The target was a rhodanese domain-containing protein from the Terrabacteria group.

Target sequence: MKSISIKDYNSNMGTLIDIEDAITYNKSHATGAINIPYQKLIYNFKNYLNPNERYYIYCHGGVKSRRAVSILEIYKYDVTQVLL

Starting antibody Fv, with heavy (HC) and light (LC) chains each numbered sequentially: VH: QVQLVQSGAEVKKPGSSVKVSCKASGGRARHRYIGWVRQAPGQGLEWVGSVQFIVGEANYARKFQGRVTITADKSSNIAYMELTSLRFEDTAVYYCARIQFVIKFKFTKNSPIYMDVWGQGTTVTVSS VL: QSALTQPPSASGSPGQSVTISCTGTYNDDDGSNYVSWYQQHAGKVPKLMIFEVSKRPSGVPDRFSGSKSGNTASLTVSGLQAEDEADYYCSSSTNGVNSAVFGGGTKLTVL

Structure prediction before any mutation:
Amino acid sequence: MKSISIKDYNSNMGTLIDIEDAITYNKSHATGAINIPYQKLIYNFKNYLNPNERYYIYCHGGVKSRRAVSILEIYKYDVTQVLL
Amino acid sequence: QVQLVQSGAEVKKPGSSVKVSCKASGGRARHRYIGWVRQAPGQGLEWVGSVQFIVGEANYARKFQGRVTITADKSSNIAYMELTSLRFEDTAVYYCARIQFVIKFKFTKNSPIYMDVWGQGTTVTVSS
Amino acid sequence: QSALTQPPSASGSPGQSVTISCTGTYNDDDGSNYVSWYQQHAGKVPKLMIFEVSKRPSGVPDRFSGSKSGNTASLTVSGLQAEDEADYYCSSSTNGVNSAVFGGGTKLTVL
Repeated sequence: MKSISIKDYNSNMGTLIDIEDAITYNKSHATGAINIPYQKLIYNFKNYLNPNERYYIYCHGGVKSRRAVSILEIYKYDVTQVLL
Repeated sequence: QVQLVQSGAEVKKPGSSVKVSCKASGGRARHRYIGWVRQAPGQGLEWVGSVQFIVGEANYARKFQGRVTITADKSSNIAYMELTSLRFEDTAVYYCARIQFVIKFKFTKNSPIYMDVWGQGTTVTVSS
Repeated sequence: QSALTQPPSASGSPGQSVTISCTGTYNDDDGSNYVSWYQQHAGKVPKLMIFEVSKRPSGVPDRFSGSKSGNTASLTVSGLQAEDEADYYCSSSTNGVNSAVFGGGTKLTVL
């Protein structure tokens, strides 16, 4: 399972995804992040993600993002957890 | 290696609508966010709005709110900008551009942007 | 409604340096502090020359440099060449989501 620190992330690496609910995301989020709540992502990842693209996934506590990356790697997506 | 290719020139009458397409191709990060910028003859660059391909969320400049609709079809990698109730002053070249974000270590409501790849432009002429 | 102010024109002779100002930038807490610069030759599409105030994309000559002091960003073109004759636009983010604003543009003439 891949992970990096947020300090090592930049926008040329791939899409940054915040997997908190919309209320939490709208209060504040990492610069450049889009919001796909955890349940929506995990149950609909084929609708959101392209297996030829790179994605960087975080949540504010780190637990949901570790689980999400682990699941998506099983389905052969290029995903990396971002640690805050 | 990202390329943005836009639809061809359009001539429209006042009161009608135009829909400009922008196809993104190439690169691993090729279709995250697309912005739209227009330029009237002899004038400067003017922001129209943006859309992101993953969830299709769009944002519009206040001037265009209510007349512009910006969409993205991620299955085709095409973004669209539709402008309705056309006026003579809407005559312009309409550009799409790939949005990049300035990454900061702190959380924010707004993310600074810049445009690193531009489409060739689509000339829209509003004429009687 | 924030605006970025640029001089409408600038000129210099080959080999000289020219600085184009862009006034109306903000601090970085709301995202408006970061400035980008675009070059547009007549009849051509804009090209990114400077991002994040002072960074150059690959392929942009180092005679193009950017800086910022307070609410004013500056683009400096040193070693001026005939091919630098173009319109130059600064851009900054607004407090709207994923939005930008442009300066009015500066026509750079090489004498």

All structures and binding effects described here were predicted by computation, not measured at the bench.

Following the substitutions HC Arg28 to Lys, Phe101 to Leu and Phe105 to Tyr, the target was predicted to be bound less well than by the starting antibody. Arg28 had lain against the like-charged target Arg54, while in CDR-H3 Phe101 had touched target Gly32 and Phe105 target Ile6 and Lys7. The variant could not be placed reliably, and the starting antibody remained the working design.

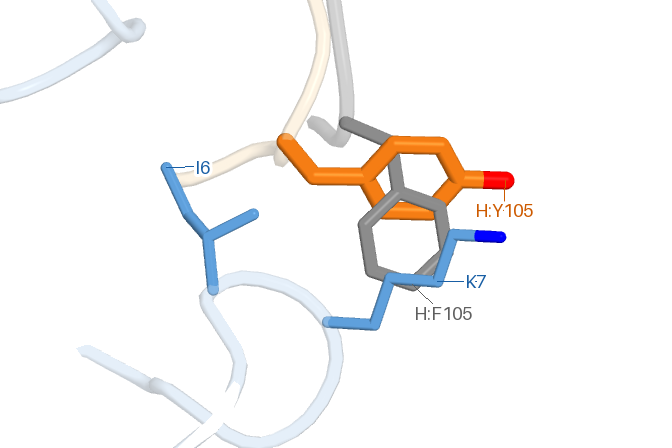
HC Phe105 to Tyr beside target Ile6 and Lys7, with the old side chain gray, the new one orange and the target blue. These views use one predicted model apiece and draw its polar contacts as dashes; the discussion ignores those that don't recur across predictions.

Predicted affinity after HC Arg28 to Tyr and Arg30 to Ser, both in CDR-H1, was about unchanged. Tyrosine still rested on target Arg54, without the charge repulsion, but serine gave up the salt bridge to target Glu53. These effects may have cancelled, and neither substitution was kept.

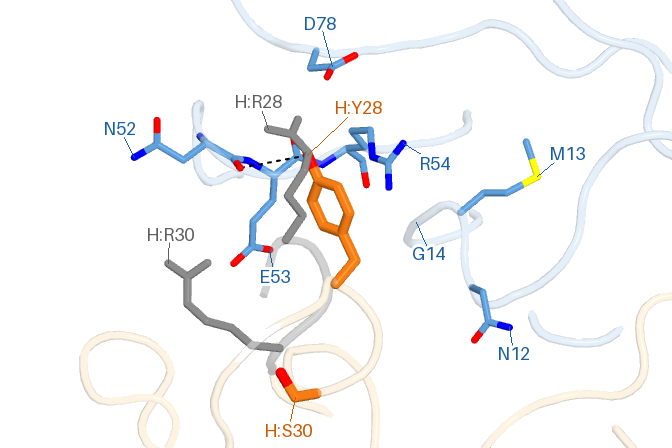
HC Arg28 to Tyr and Arg30 to Ser near target Glu53 and Arg54.

After HC Arg32 to Phe and Phe107 to Leu, the computed affinity was lower. Arg32 had hydrogen-bonded to the backbone of target Ser11 and Gly14, and Phe107 had nestled among target Ser28, His29, Ala30, Tyr58, His60 and Leu84. No dependable pose emerged to show which substitution mattered, and both were dropped.

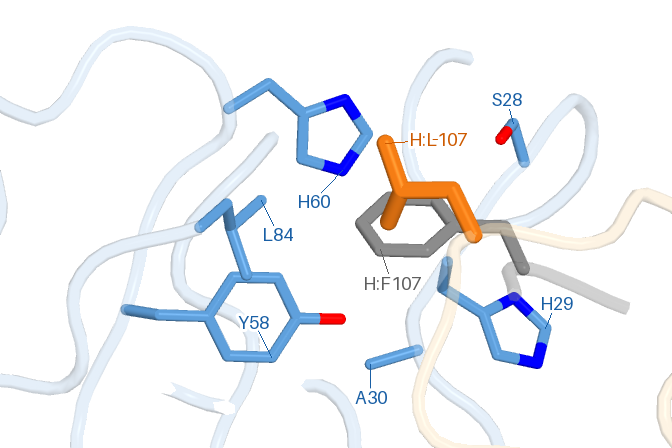
HC Phe107 to Leu among target His29, Tyr58, His60 and Leu84.

The design with HC Arg28 to Lys and Phe101 to Tyr was predicted to be an equivalent binder. Lysine left target Arg54, tyrosine preserved the ring contact with target Gly32, and HC Gln52 replaced HC Tyr33 against target Ile34. Although not adopted, this design suggested that Lys28 alone had not caused the first design's decline.

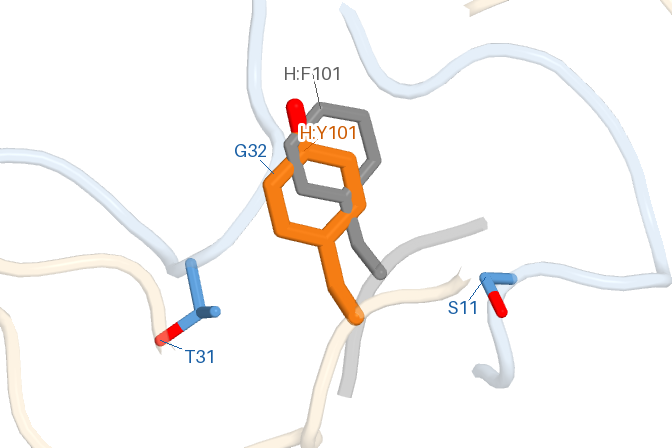
HC Phe101 to Tyr near target Ser11, Thr31 and Gly32.

In short, HC Ile54 to Lys with Phe101 to Tyr was expected to mean worse binding. Ile54, in CDR-H2, had sat on a largely nonpolar patch formed by target Thr15, Ile34 and Tyr48. The new pose was uncertain, but since Tyr101 had just been tolerated, a charge on that patch was the more plausible cause. The pair was discarded.

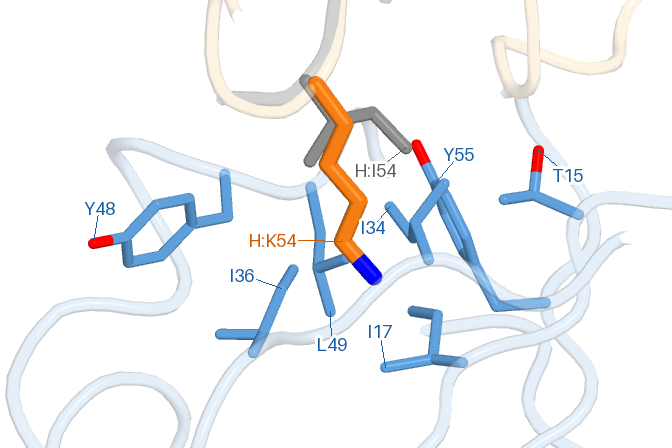
HC Ile54 to Lys, overlaid on the earlier pose near target Thr15, Ile34 and Tyr48.

The predicted effect of HC Lys104 to Asn and Phe107 to Leu was that binding stayed about the same. Position 104 only grazed target Thr31 in either form. Leucine held target Ser28, His29, Ala30 and His60 but fell short of Tyr58 and Leu84, so a smaller hydrophobic residue seemed adequate. The working design stood.

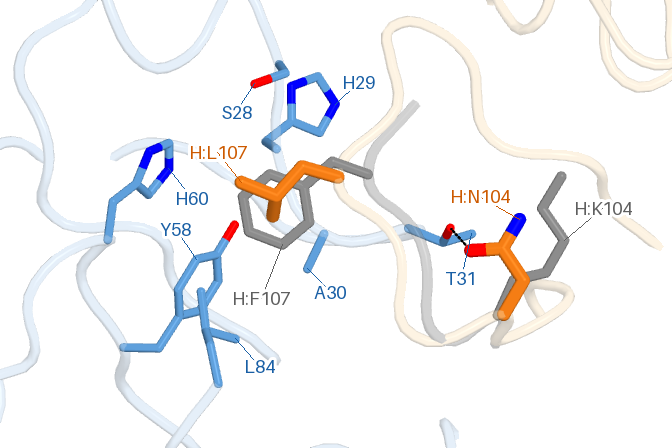
HC Phe107 to Leu and Lys104 to Asn near target His29, Thr31 and His60.

Following HC Arg32 to Tyr and Phe107 to Leu, the target was expected to be bound about as well as by the working design. Leucine this time also reached target Leu84. Tyrosine lost the arginine's contacts, but new hydrogen bonds from HC Arg28 to the backbone of target Asn12 and from HC His31 to target Thr15 may have compensated. Neither substitution was retained. The earlier decline now pointed toward Phe32, though the contacts did not explain why tyrosine differed.

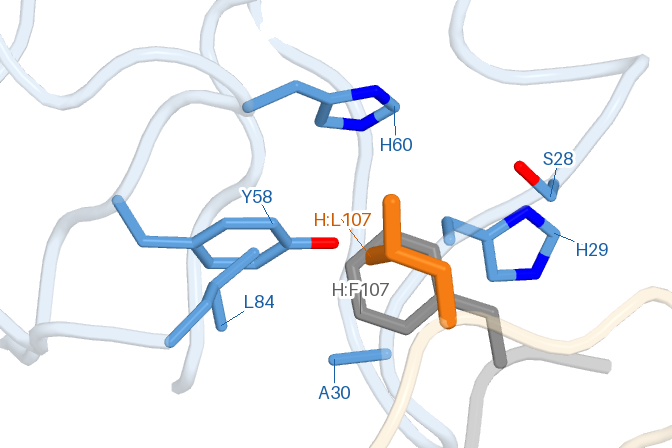
HC Phe107 to Leu beside target His29, His60 and Leu84.

Modelled affinity after HC Arg28 to Gly and Phe101 to Trp was reduced. Glycine may have loosened CDR-H1, or tryptophan may have been too bulky against target Gly32. Without a trustworthy pose these could not be distinguished, and both were set aside.

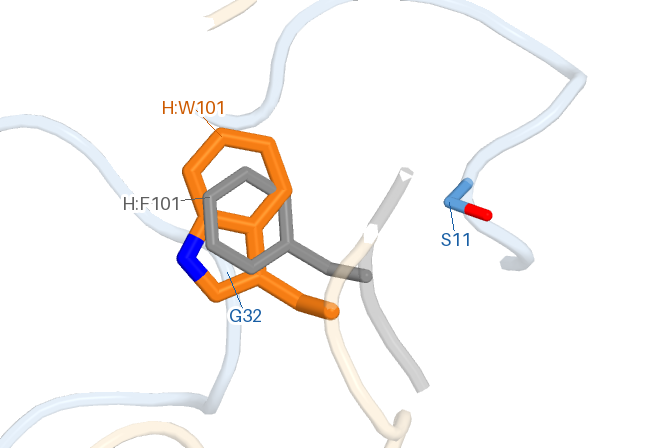
HC Phe101 to Trp near target Ser11 and Gly32.

After HC Phe105 to Leu and Ser111 to Phe, the predicted affinity was lower. Ser111 had touched target Thr31 and hydrogen-bonded to the backbone of target Gly32. Phenylalanine could not make that bond and may have crowded the loop, but the pose was unresolved and Leu105 could also have contributed. The pair was not kept.

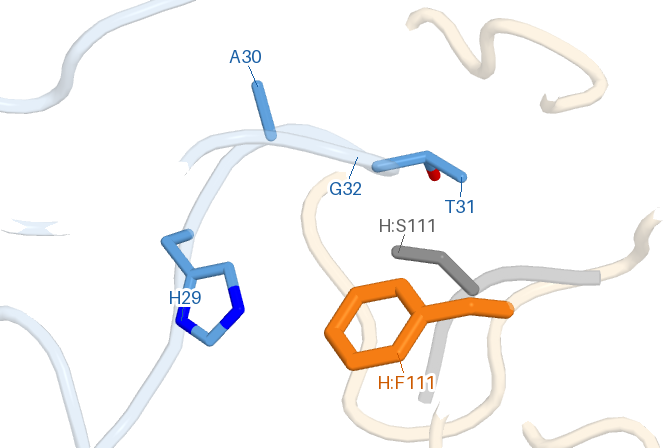
HC Ser111 to Phe beside target His29, Ala30, Thr31 and Gly32.

The design with HC Ile54 to Tyr and Thr108 to Ser was predicted to be an impaired binder. Thr108 had paired with target His29 backbone to backbone and leaned on target Thr31. Serine lacks its methyl group, while tyrosine, like lysine before it, may have fitted poorly on the target's Ile34 patch. No pose was secure enough to decide, and the working design was unchanged.

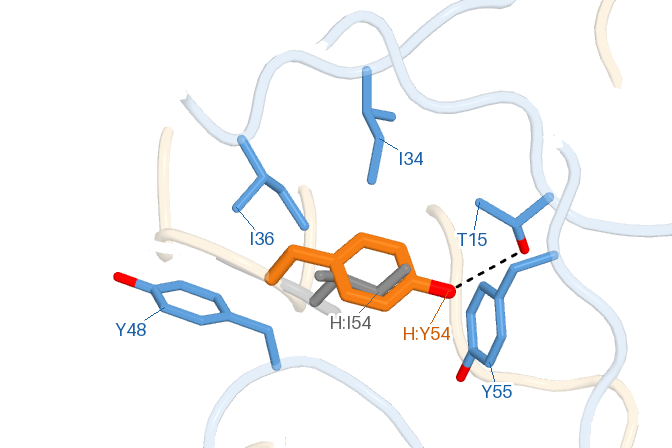
HC Ile54 to Tyr near target Thr15, Ile34 and Tyr48.

In brief, HC Tyr33 to Met with LC Val97 to His was expected to mean better binding. Methionine left target Ile34, which HC Gln52 took over, and HC Lys104 settled against target Thr31. In CDR-L3, where valine had made no lasting contact, histidine hydrogen-bonded to target Tyr25. Recruiting the light chain plausibly helped, although it was not tested alone. This became the working design.

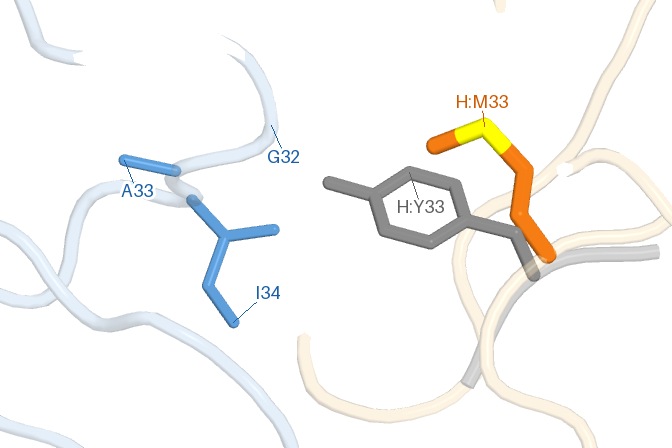
HC Tyr33 to Met near target Gly32, Ala33 and Ile34.

The effect of HC Phe107 to Tyr and Thr108 to Asp was predicted to be much weaker binding. Both residues had gripped the target loop around His29. A hydroxyl in the site occupied by Phe107, or a carboxylate beside the target backbone, could have been costly to strip of water. No credible pose was available to confirm either idea, and both substitutions were rejected.

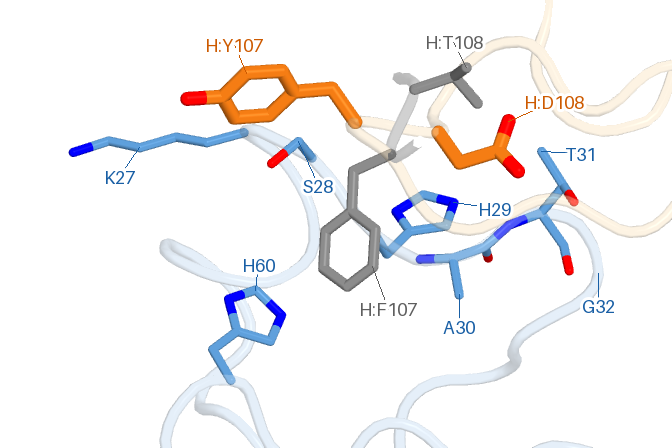
HC Phe107 to Tyr and Thr108 to Asp, overlaid on the earlier pose near target His29, Thr31 and His60.

Following HC Arg30 to Lys and Phe105 to Glu, the target was predicted to be bound better than by the working design. Lysine lost the salt bridge to target Glu53. Glutamate left target Ile6 but stayed against Lys7, where its charge may have been welcome, although no salt bridge appeared. HC Ser111 gained a hydrogen bond to target His29. These contacts only partly explained the gain, and both substitutions were carried forward.

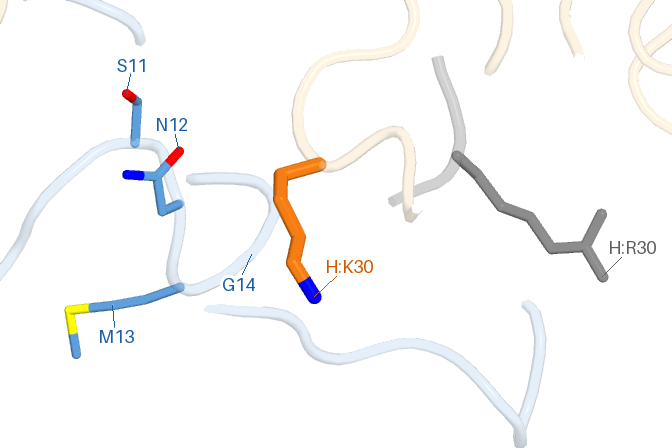
HC Arg30 to Lys near target Ser11 to Gly14, with the old binder overlaid on the new pose.

Computed affinity after HC Arg28 to Tyr and Val102 to Pro was improved. Position 28 made no persistent contact before or after. The backbone at position 102 switched its hydrogen bond from target Thr31 to Ser11, which also gained bonds from HC His31 and the backbone of HC Phe101. Proline restricts backbone rotation and may have steadied CDR-H3 in this arrangement, though its effect was not isolated. Both substitutions entered the working design.

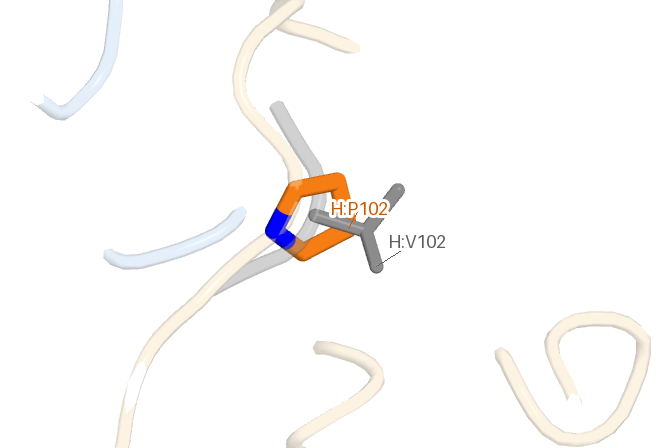
HC Val102 to Pro, with no target residue close enough to be drawn.

After HC Lys30 to Arg, Phe101 to His and Glu105 to Thr, the predicted affinity was higher. Lys30 had by then come to hydrogen-bond with target Asn12 and Thr15, whereas the restored arginine lay along Asn12 and Met13 and bonded to the Met13 backbone. Histidine kept a ring on target Gly32 but lost the backbone bond to Ser11. Glu105 had been touching target Ile6, and threonine kept that contact, added target Tyr9, and hydrogen-bonded to the side chain and backbone of target Thr31. Its combination of methyl and hydroxyl seemed suited to this mixed surface, but the credit could not be divided. All three substitutions were kept.

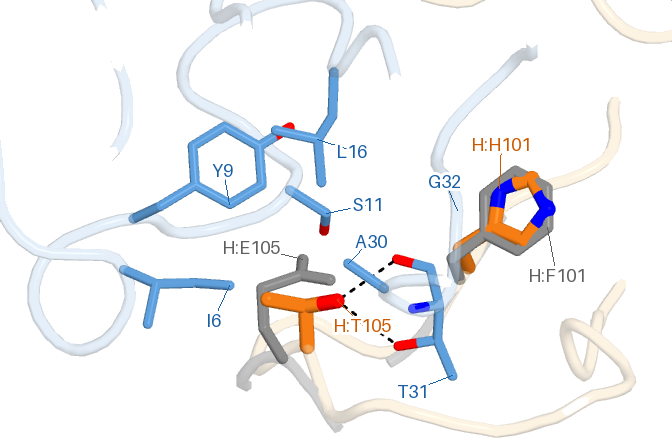
HC Glu105 to Thr and Phe101 to His near target Ile6, Tyr9, Thr31 and Gly32.

This design was the best overall, with a confidently modelled interface and far better predicted binding than the start. It carried HC Tyr28, Met33, His101, Pro102 and Thr105, together with LC His97.

Final sequence: VH: QVQLVQSGAEVKKPGSSVKVSCKASGGYARHRMIGWVRQAPGQGLEWVGSVQFIVGEANYARKFQGRVTITADKSSNIAYMELTSLRFEDTAVYYCARIQHPIKTKFTKNSPIYMDVWGQGTTVTVSS VL: QSALTQPPSASGSPGQSVTISCTGTYNDDDGSNYVSWYQQHAGKVPKLMIFEVSKRPSGVPDRFSGSKSGNTASLTVSGLQAEDEADYYCSSSTNGHNSAVFGGGTKLTVL

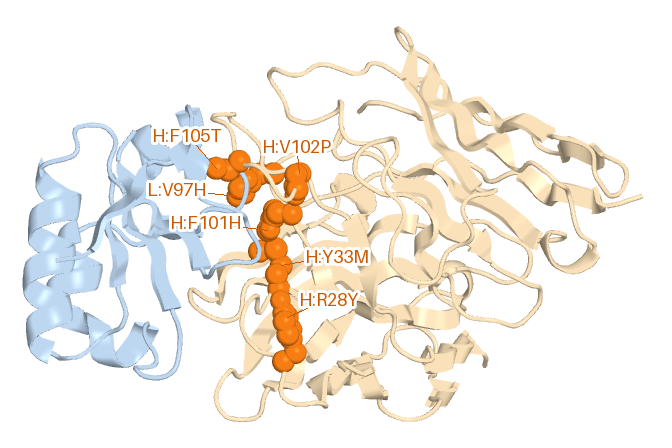
The final complex, with the target pale blue, the binder pale orange and side chains differing from the start as orange spheres.

Taken together, the predictions favored a CDR-H3 that hydrogen-bonded to target Ser11 and along the His29 to Gly32 loop, through the backbone at HC 102, 103, 106 and 108 and through small hydroxyl side chains at HC 105 and 111. They favored a nonpolar residue at HC 107, where leucine could replace phenylalanine, a modest ring at HC 101 over target Gly32, and isoleucine at HC 54 on the target's Ile34 and Tyr48 patch. At the margins, HC Arg30 met target Met13, HC Arg32 ended in a salt bridge with target Glu53, and LC His97 engaged target Tyr25 and His29.

The substitutions that the predictions disfavored, each seen only in combination, were lysine or tyrosine at HC 54, phenylalanine at HC 32 or 111, leucine or tryptophan at HC 101, and above all HC Tyr107 together with Asp108.